# Fitting a nanobody to a HARE-type helix-turn-helix protein

The target was a bacterial protein containing a HARE-type helix-turn-helix domain. Its binding site lay mostly on helices, and the binder was a 116-residue nanobody.

Target sequence: MSARDDLVTAARSLRDQGMTAFSLADLLATARRYGSTFPDPELKKALEAVIASPDDAAQDHDVFVEVRKGWYRLRR

Starting nanobody: EVQLVESGGGQVETGGSLRLSCQASGSLSDLYLVAWFRQRPGKEREFVATIIISNGRTTYGSSVKGRFTISRDNAKSTVYLQMNSLKPEDTAVYYCYAIDGDDSSWGQGTQVTVSS

Co-folded model of the target and the binder:
Amino acid sequence: MSARDDLVTAARSLRDQGMTAFSLADLLATARRYGSTFPDPELKKALEAVIASPDDAAQDHDVFVEVRKGWYRLRR
Amino acid sequence: EVQLVESGGGQVETGGSLRLSCQASGSLSDLYLVAWFRQRPGKEREFVATIIISNGRTTYGSSVKGRFTISRDNAKSTVYLQMNSLKPEDTAVYYCYAIDGDDSSWGQGTQVTVSS
Repeated sequence: MSARDDLVTAARSLRDQGMTAFSLADLLATARRYGSTFPDPELKKALEAVIASPDDAAQDHDVFVEVRKGWYRLRR
Repeated sequence: EVQLVESGGGQVETGGSLRLSCQASGSLSDLYLVAWFRQRPGKEREFVATIIISNGRTTYGSSVKGRFTISRDNAKSTVYLQMNSLKPEDTAVYYCYAIDGDDSSWGQGTQVTVSS
């Protein structure tokens, strides 16, 4: 699985636990719990690559929204 | 959509043991992972343990590591949580959770009560 896929899996689980937004730390810890072997910098880079830009229209490949600084949710 | 049914909860004294079961409606090989969570009174649901189905890798929450063991029996489509050296703070509703790619499911939960 890719680093992106590991982050999505982590985020879906956090949402299933009732969280409406997730910190970077929550995402990284959950990805590790679910077997991710990617180093934290690589997971962080993968997250940054799929965040919808607040200045531009969301793209189909944008998977996360930053709801406030350092806090994310799944766009879908 | 996978359905999950937990069993094995009950009341036990401090220091005792219980084994929880989570039976899945289909083959475990269709799942990416199975996890146990718990919700203590007045607290948010918290991670307990997970097993990755493809390779059997396990991970534990820090408060249960060394005392709890997650395992599986593929033939019975069942995941287990062996809980040893139980403490009053382990009192909670325990939930089975599974991910099968795009979908996820919770069981209804089973109550574990550890008396002093």

Numbering runs sequentially along each chain, without an antibody scheme. All structures and changes in binding were computed, and none was measured.

At the start, the binder's CDR1 and CDR2 loops gathered around target Tyr34, its CDR3 met target Arg12, Ser13 and Asp16, and its framework touched target Asp16, Gln17 and Arg33. Each round made replacements in the running best, initially this design.

## The CDR loops against the helices

Round 1 combined Y32G, I99L and S104T, and the predicted outcome was a large loss of binding. Binder Tyr32 had rested against target Met1 and Thr9 and hydrogen-bonded to the Tyr34 backbone. Binder Ile99 had grazed the target, and Ser104 had hydrogen-bonded to target Asp16. The variant could not be placed reliably, so no single replacement could be blamed.

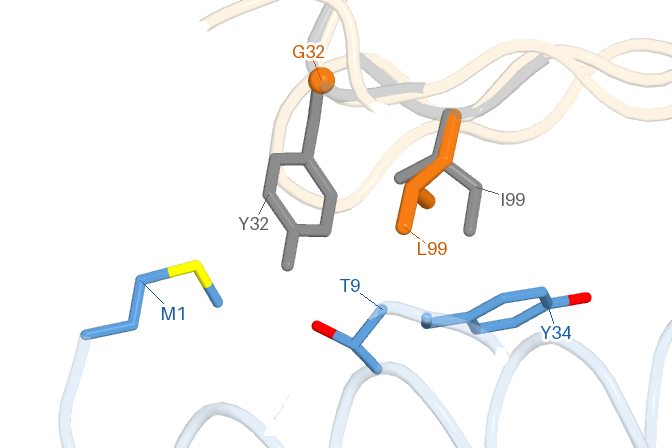
I99L and Y32G overlaid on the earlier pose near target Met1, Thr9 and Tyr34, with old side chains gray, new ones orange and target residues blue. Dashes in these pictures mark polar contacts in a single prediction; the text goes by what most predictions agree on, which may be fewer bonds.

In round 2, the binder bearing T50N, D100N and G101I was predicted to stick better than the running best. Binder Asn50 kept threonine's contact with target Tyr34 and added a hydrogen bond to the Arg33 backbone, plausibly because its amide reached farther. Target Arg12 lost its salt bridge to binder Asp102 but gained backbone hydrogen bonds from Asn100 and Ile101 and packing from Ile99. All three replacements were carried forward, their separate contributions unknown.

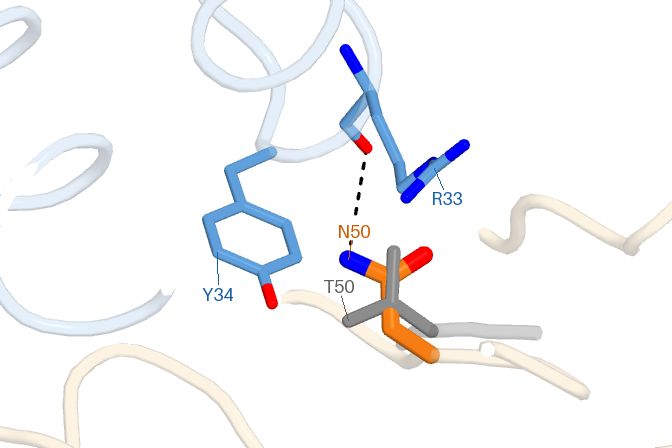
T50N beside target Arg33 and Tyr34.

Round 3 looked at D103T, and the prediction was reduced binding. Binder Asp103 had made a backbone hydrogen bond to target Arg12, which threonine only brushed. Losing the negative charge or adding a branched side chain may have shifted the loop, and Asp103 stayed.

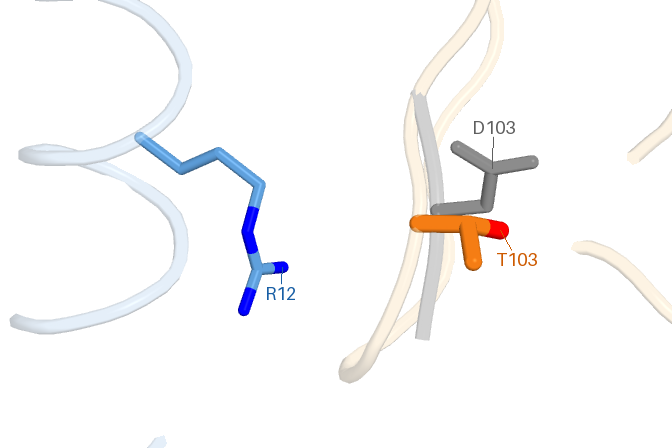
D103T beside target Arg12.

Relative to the running best, Y32K made a better predicted binder in round 4. Binder Lys32 gave up tyrosine's contacts with target Met1 and Tyr34, still lay against Thr9, and formed a salt bridge with Asp6. A long, positive side chain appeared to suit this acidic edge, and it was kept.

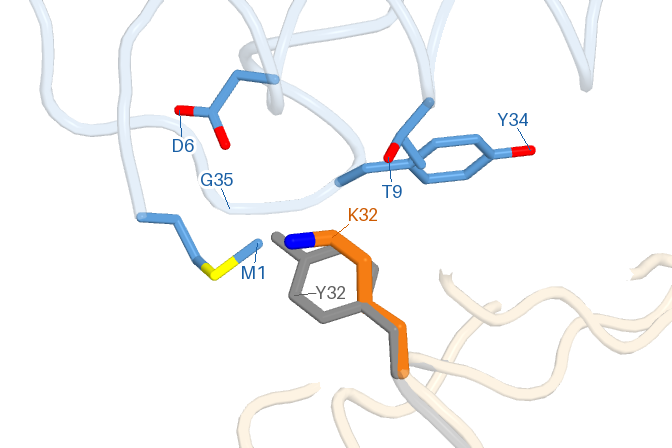
Y32K among target Met1, Asp6, Thr9 and Tyr34.

## Along the helix from Thr9 to Asp16

The round 5 variant, I99V with D102G, was expected to bind far less tightly than the running best. Binder Ile99 had packed against target Thr9 and Arg12, while Asp102 had scarcely reached Arg12. No dependable complex emerged. Valine may have been too short, or glycine may have loosened the loop.

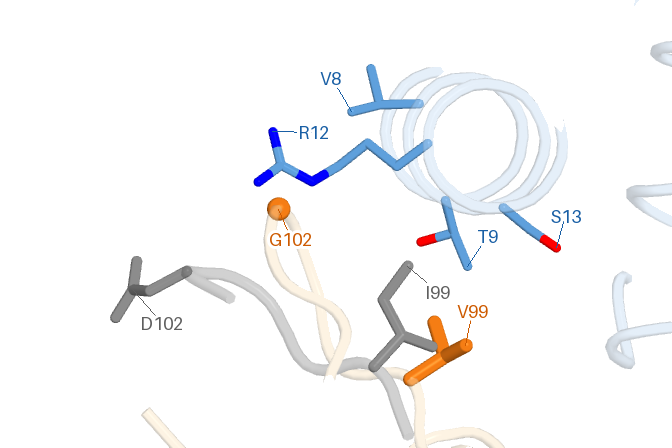
I99V and D102G near target Val8, Thr9, Arg12 and Ser13.

In round 6, the computed outcome of N50D, I99L and I101K was a large loss, with no trustworthy pose. Aspartate could not donate binder Asn50's hydrogen bond to the target Arg33 backbone, and lysine brought positive charge near target Arg12. Leucine at binder position 99 had now appeared in two heavy losses, though never alone.

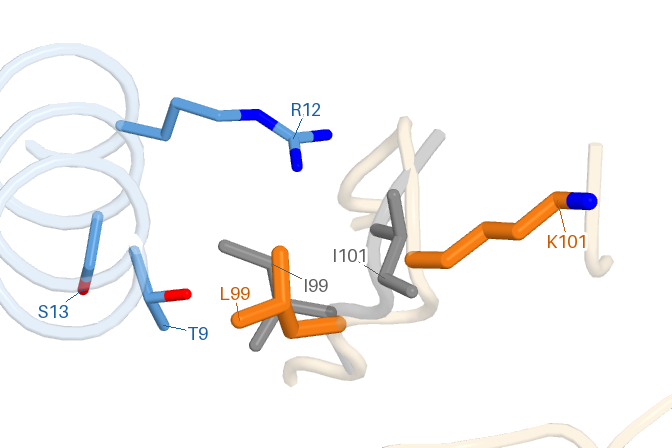
I99L and I101K overlaid on the earlier pose near target Thr9, Arg12 and Ser13.

The binder bearing K32T, Y97R and D102L in round 7 was modelled as sticking far worse, and its position was uncertain. It lacked both the lysine that had paired with target Asp6 and the tyrosine that had lain across target Ser13 and Asp16. Either absence could have mattered, as could the new leucine.

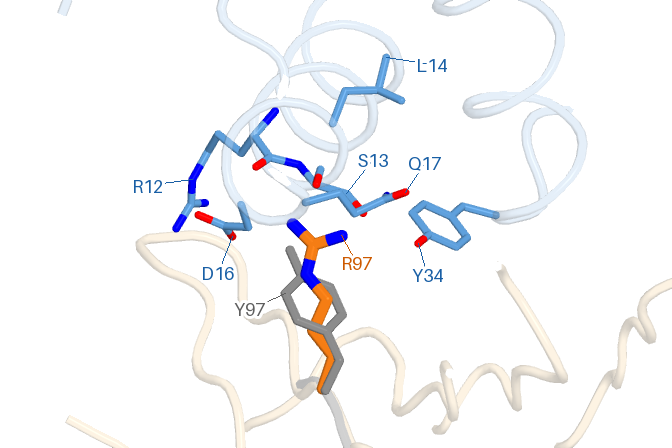
Y97R overlaid on the earlier pose near target Ser13, Asp16, Gln17 and Tyr34.

Round 8 examined Y97T alone, and the prediction was sharply reduced binding. Binder Tyr97 had packed against target Ser13 and Asp16 and hydrogen-bonded to Asp16. The variant had no convincing placement, probably because threonine, despite its hydroxyl, lacked the ring's reach and surface.

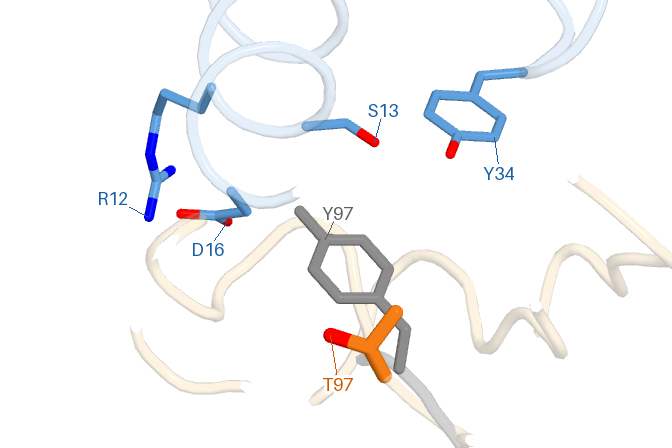
Y97T overlaid on the earlier pose near target Arg12, Ser13, Asp16 and Tyr34.

Relative to the running best, N50T, R57K and I101P made a much poorer predicted binder in round 9. Binder Asn50 had bonded to the target Arg33 backbone and binder Ile101 to target Arg12, while binder Arg57 had only skimmed target Gly35. Without a reliable structure, the effects could not be separated.

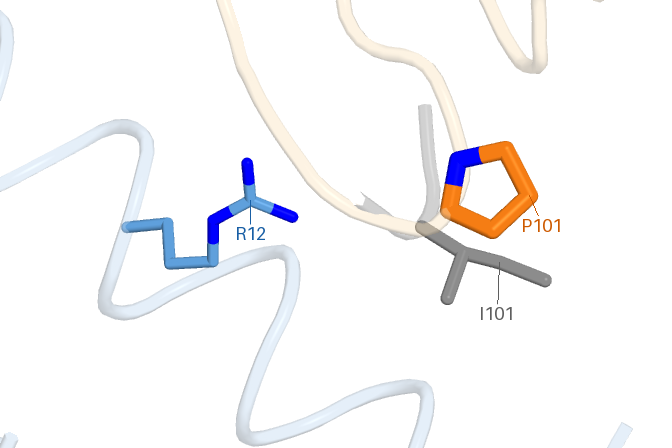
I101P overlaid on the earlier pose near target Arg12.

With I101P alone, the round 10 variant was expected to bind less tightly than the running best. The backbone hydrogen bond from binder position 101 to target Arg12 gave way to a faint touch, perhaps because proline's ring constrained the loop. This milder loss suggested that N50T, R57K or both had added to the previous one.

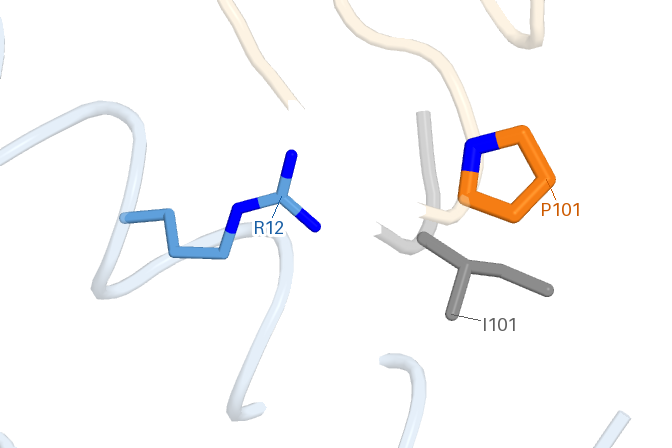
I101P beside target Arg12.

## The Tyr34 and Arg12 patches

For L33R, N100P and I101N in round 11, the predicted outcome was a large loss. Binder Leu33 had leaned on target Tyr34, and binder Asn100 and Ile101 had made backbone hydrogen bonds to target Arg12. The new contacts were unresolved, but a charge in a packing position and a proline in CDR3 were both plausible liabilities.

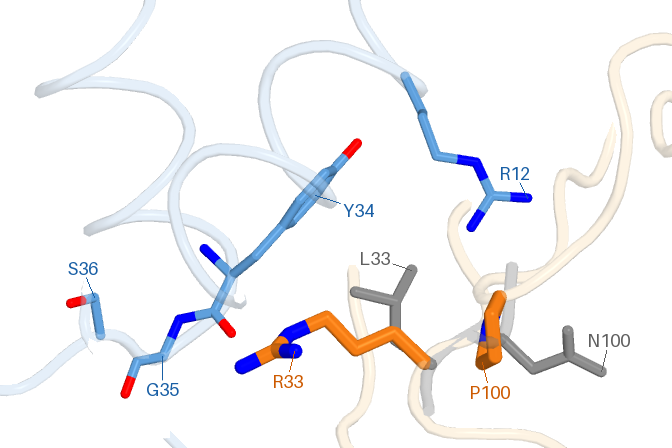
L33R and N100P overlaid on the earlier pose near target Arg12, Tyr34 and Gly35.

In round 12, the binder bearing K32Y and S104K was predicted to stick far worse, with no settled pose. Restoring tyrosine removed the charge that had paired with target Asp6, and lysine displaced the small serine bonded to target Asp16. Because earlier designs had accommodated Tyr32, suspicion fell more on Lys104, without proof.

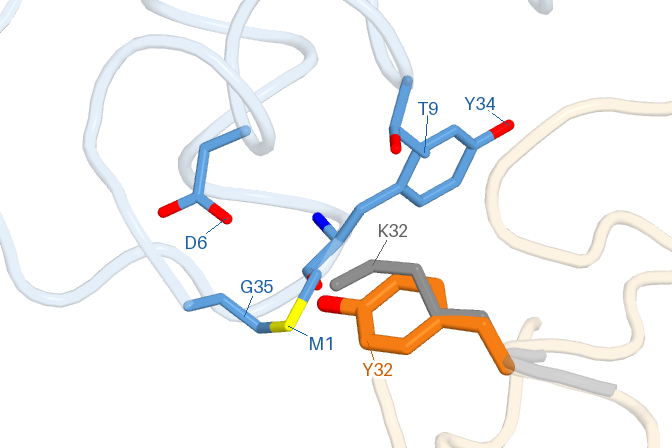
K32Y overlaid on the earlier pose near target Met1, Asp6, Thr9 and Tyr34.

Round 13 looked at N50F with I99Y, and the prediction was greatly reduced binding. Binder Asn50 had fitted against target Arg33 and Tyr34, and binder Ile99 against target Thr9 and Arg12. Aromatic rings may have crowded either spot, and phenylalanine offered no side-chain hydrogen bond, but no credible structure was available to check.

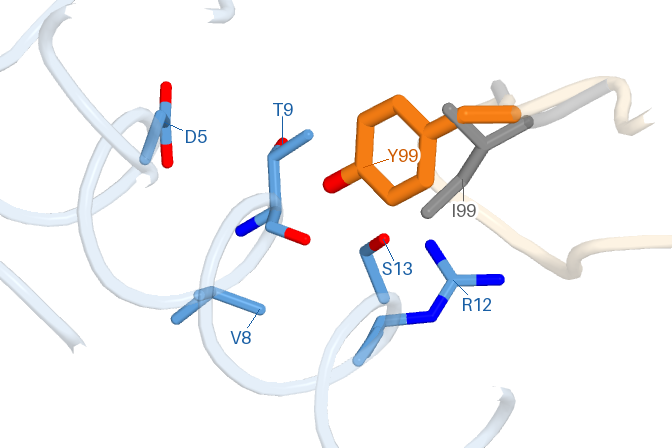
I99Y overlaid on the earlier pose near target Asp5, Thr9, Arg12 and Ser13.

Relative to the running best, R57I made a roughly equivalent predicted binder in round 14. Binder Arg57, in CDR2, had only grazed target Gly35, and isoleucine made no lasting contact. The position seemed peripheral, and arginine stayed.

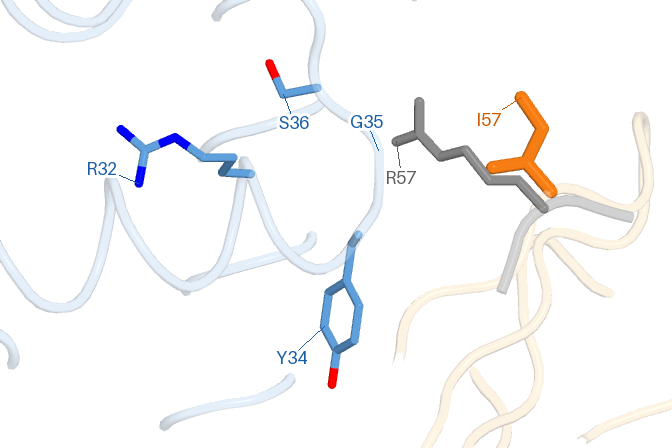
R57I near target Arg32, Tyr34, Gly35 and Ser36.

## CDR3 around Asp16 and Arg12

The S104Q variant of round 15 was expected to bind much less tightly. Binder Ser104 had hydrogen-bonded to target Asp16. Glutamine can also form hydrogen bonds, yet the variant could not be positioned with confidence. A need for a small, unbranched side chain would fit this result and the earlier losses involving threonine and lysine.

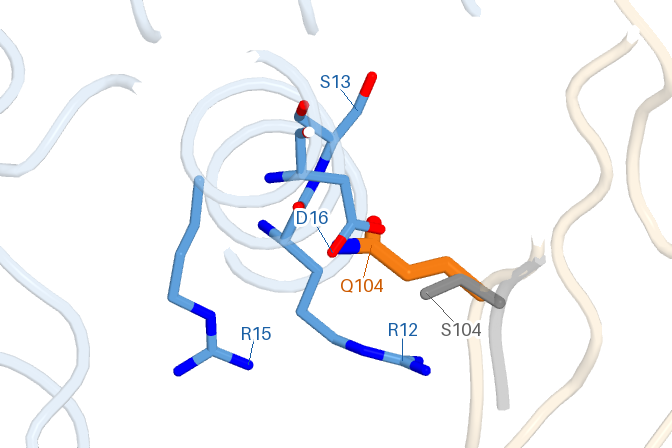
S104Q overlaid on the earlier pose near target Arg12, Ser13, Arg15 and Asp16.

In round 16, the computed outcome of I52Y with Y97F was a large loss, leaving the pose in doubt. Phenylalanine kept binder Tyr97's ring but lacked the hydroxyl for bonding to target Asp16. Tyrosine also added bulk where binder Ile52 had met target Tyr34, so the missing hydroxyl was only one possible cause.

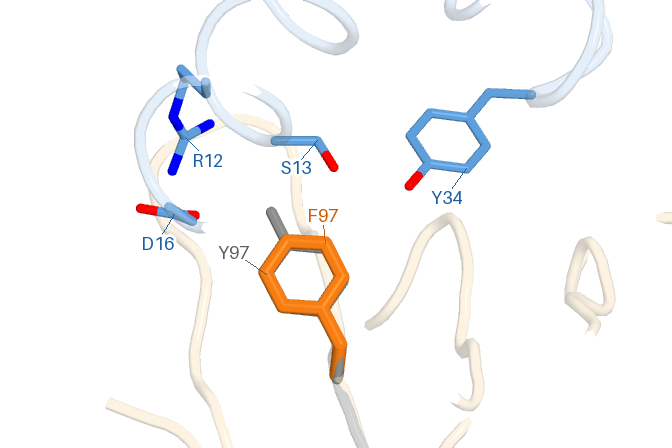
Y97F overlaid on the earlier pose near target Arg12, Ser13, Asp16 and Tyr34.

The binder bearing L31F and D102R in round 17 was predicted to stick better than the running best. Binder Arg102 made a backbone hydrogen bond to target Arg12, which aspartate had hardly touched. Since both arginines were positive, loop shape seemed a likelier explanation than charge pairing. Binder Lys32 also gained a hydrogen bond to the target Tyr34 backbone, and binder Ile101 settled against target Asp5. Binder position 31 made no consistent contact before or after, but an indirect effect remained possible. Both replacements were kept.

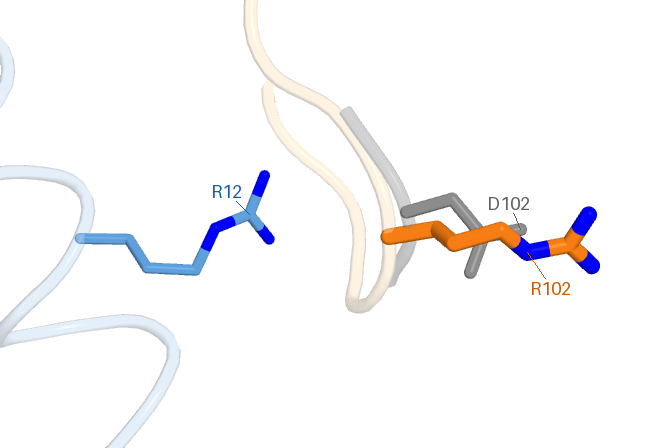
D102R beside target Arg12.

Round 18 examined I52V, Y97L and I101D, and the prediction was much weaker binding. Valine shortened the side chain facing target Tyr34, leucine removed the ring and hydroxyl facing target Asp16, and aspartate put a like charge near target Asp5. With no secure pose, each remained a candidate cause.

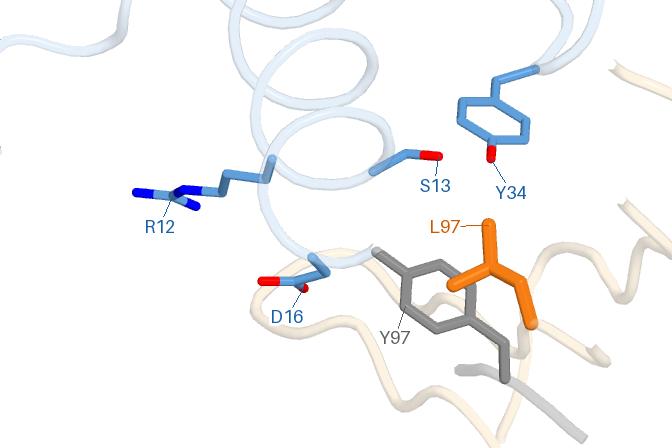
Y97L near target Arg12, Ser13, Asp16 and Tyr34.

## The whole interface

The overall best design came from round 17 and carried L31F, Y32K, T50N, D100N, G101I and D102R. It was predicted to bind far better than the starting nanobody, and its interface was modelled with moderate confidence.

Final nanobody: EVQLVESGGGQVETGGSLRLSCQASGSLSDFKLVAWFRQRPGKEREFVANIIISNGRTTYGSSVKGRFTISRDNAKSTVYLQMNSLKPEDTAVYYCYAINIRDSSWGQGTQVTVSS

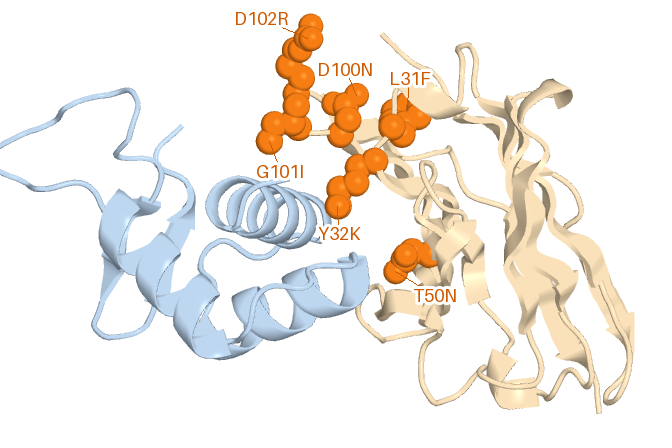
The final complex, with the target pale blue, the binder pale orange and side chains that differ from the start as orange spheres.

Against target Asp16, the predictions favored tyrosine at binder position 97 and a small serine at 104, each costly to replace alone. Around target Arg12, they favored binder Ile99 for packing and a loop of Asn100, Ile101, Arg102 and Asp103 that bonded through its backbone.

At target Arg33 and Tyr34, the favored binder offered an amide at 50, flanked by aliphatic Leu33 and Ile52. Lysine was preferred to tyrosine at binder position 32, although in the final model its contacts were with target Tyr34 and the Asp6 salt bridge was no longer evident. Binder Phe37, Phe47, Thr59 and Trp106 also supported the interface but were never varied.

The predictions argued against shrinking binder Tyr97, enlarging Ser104, or introducing proline at 101 or threonine at 103. Less certainly, because the evidence came from combined replacements, they also discouraged disturbing Leu33, Asn50, Ile52 or Ile99, or placing a charge at 101.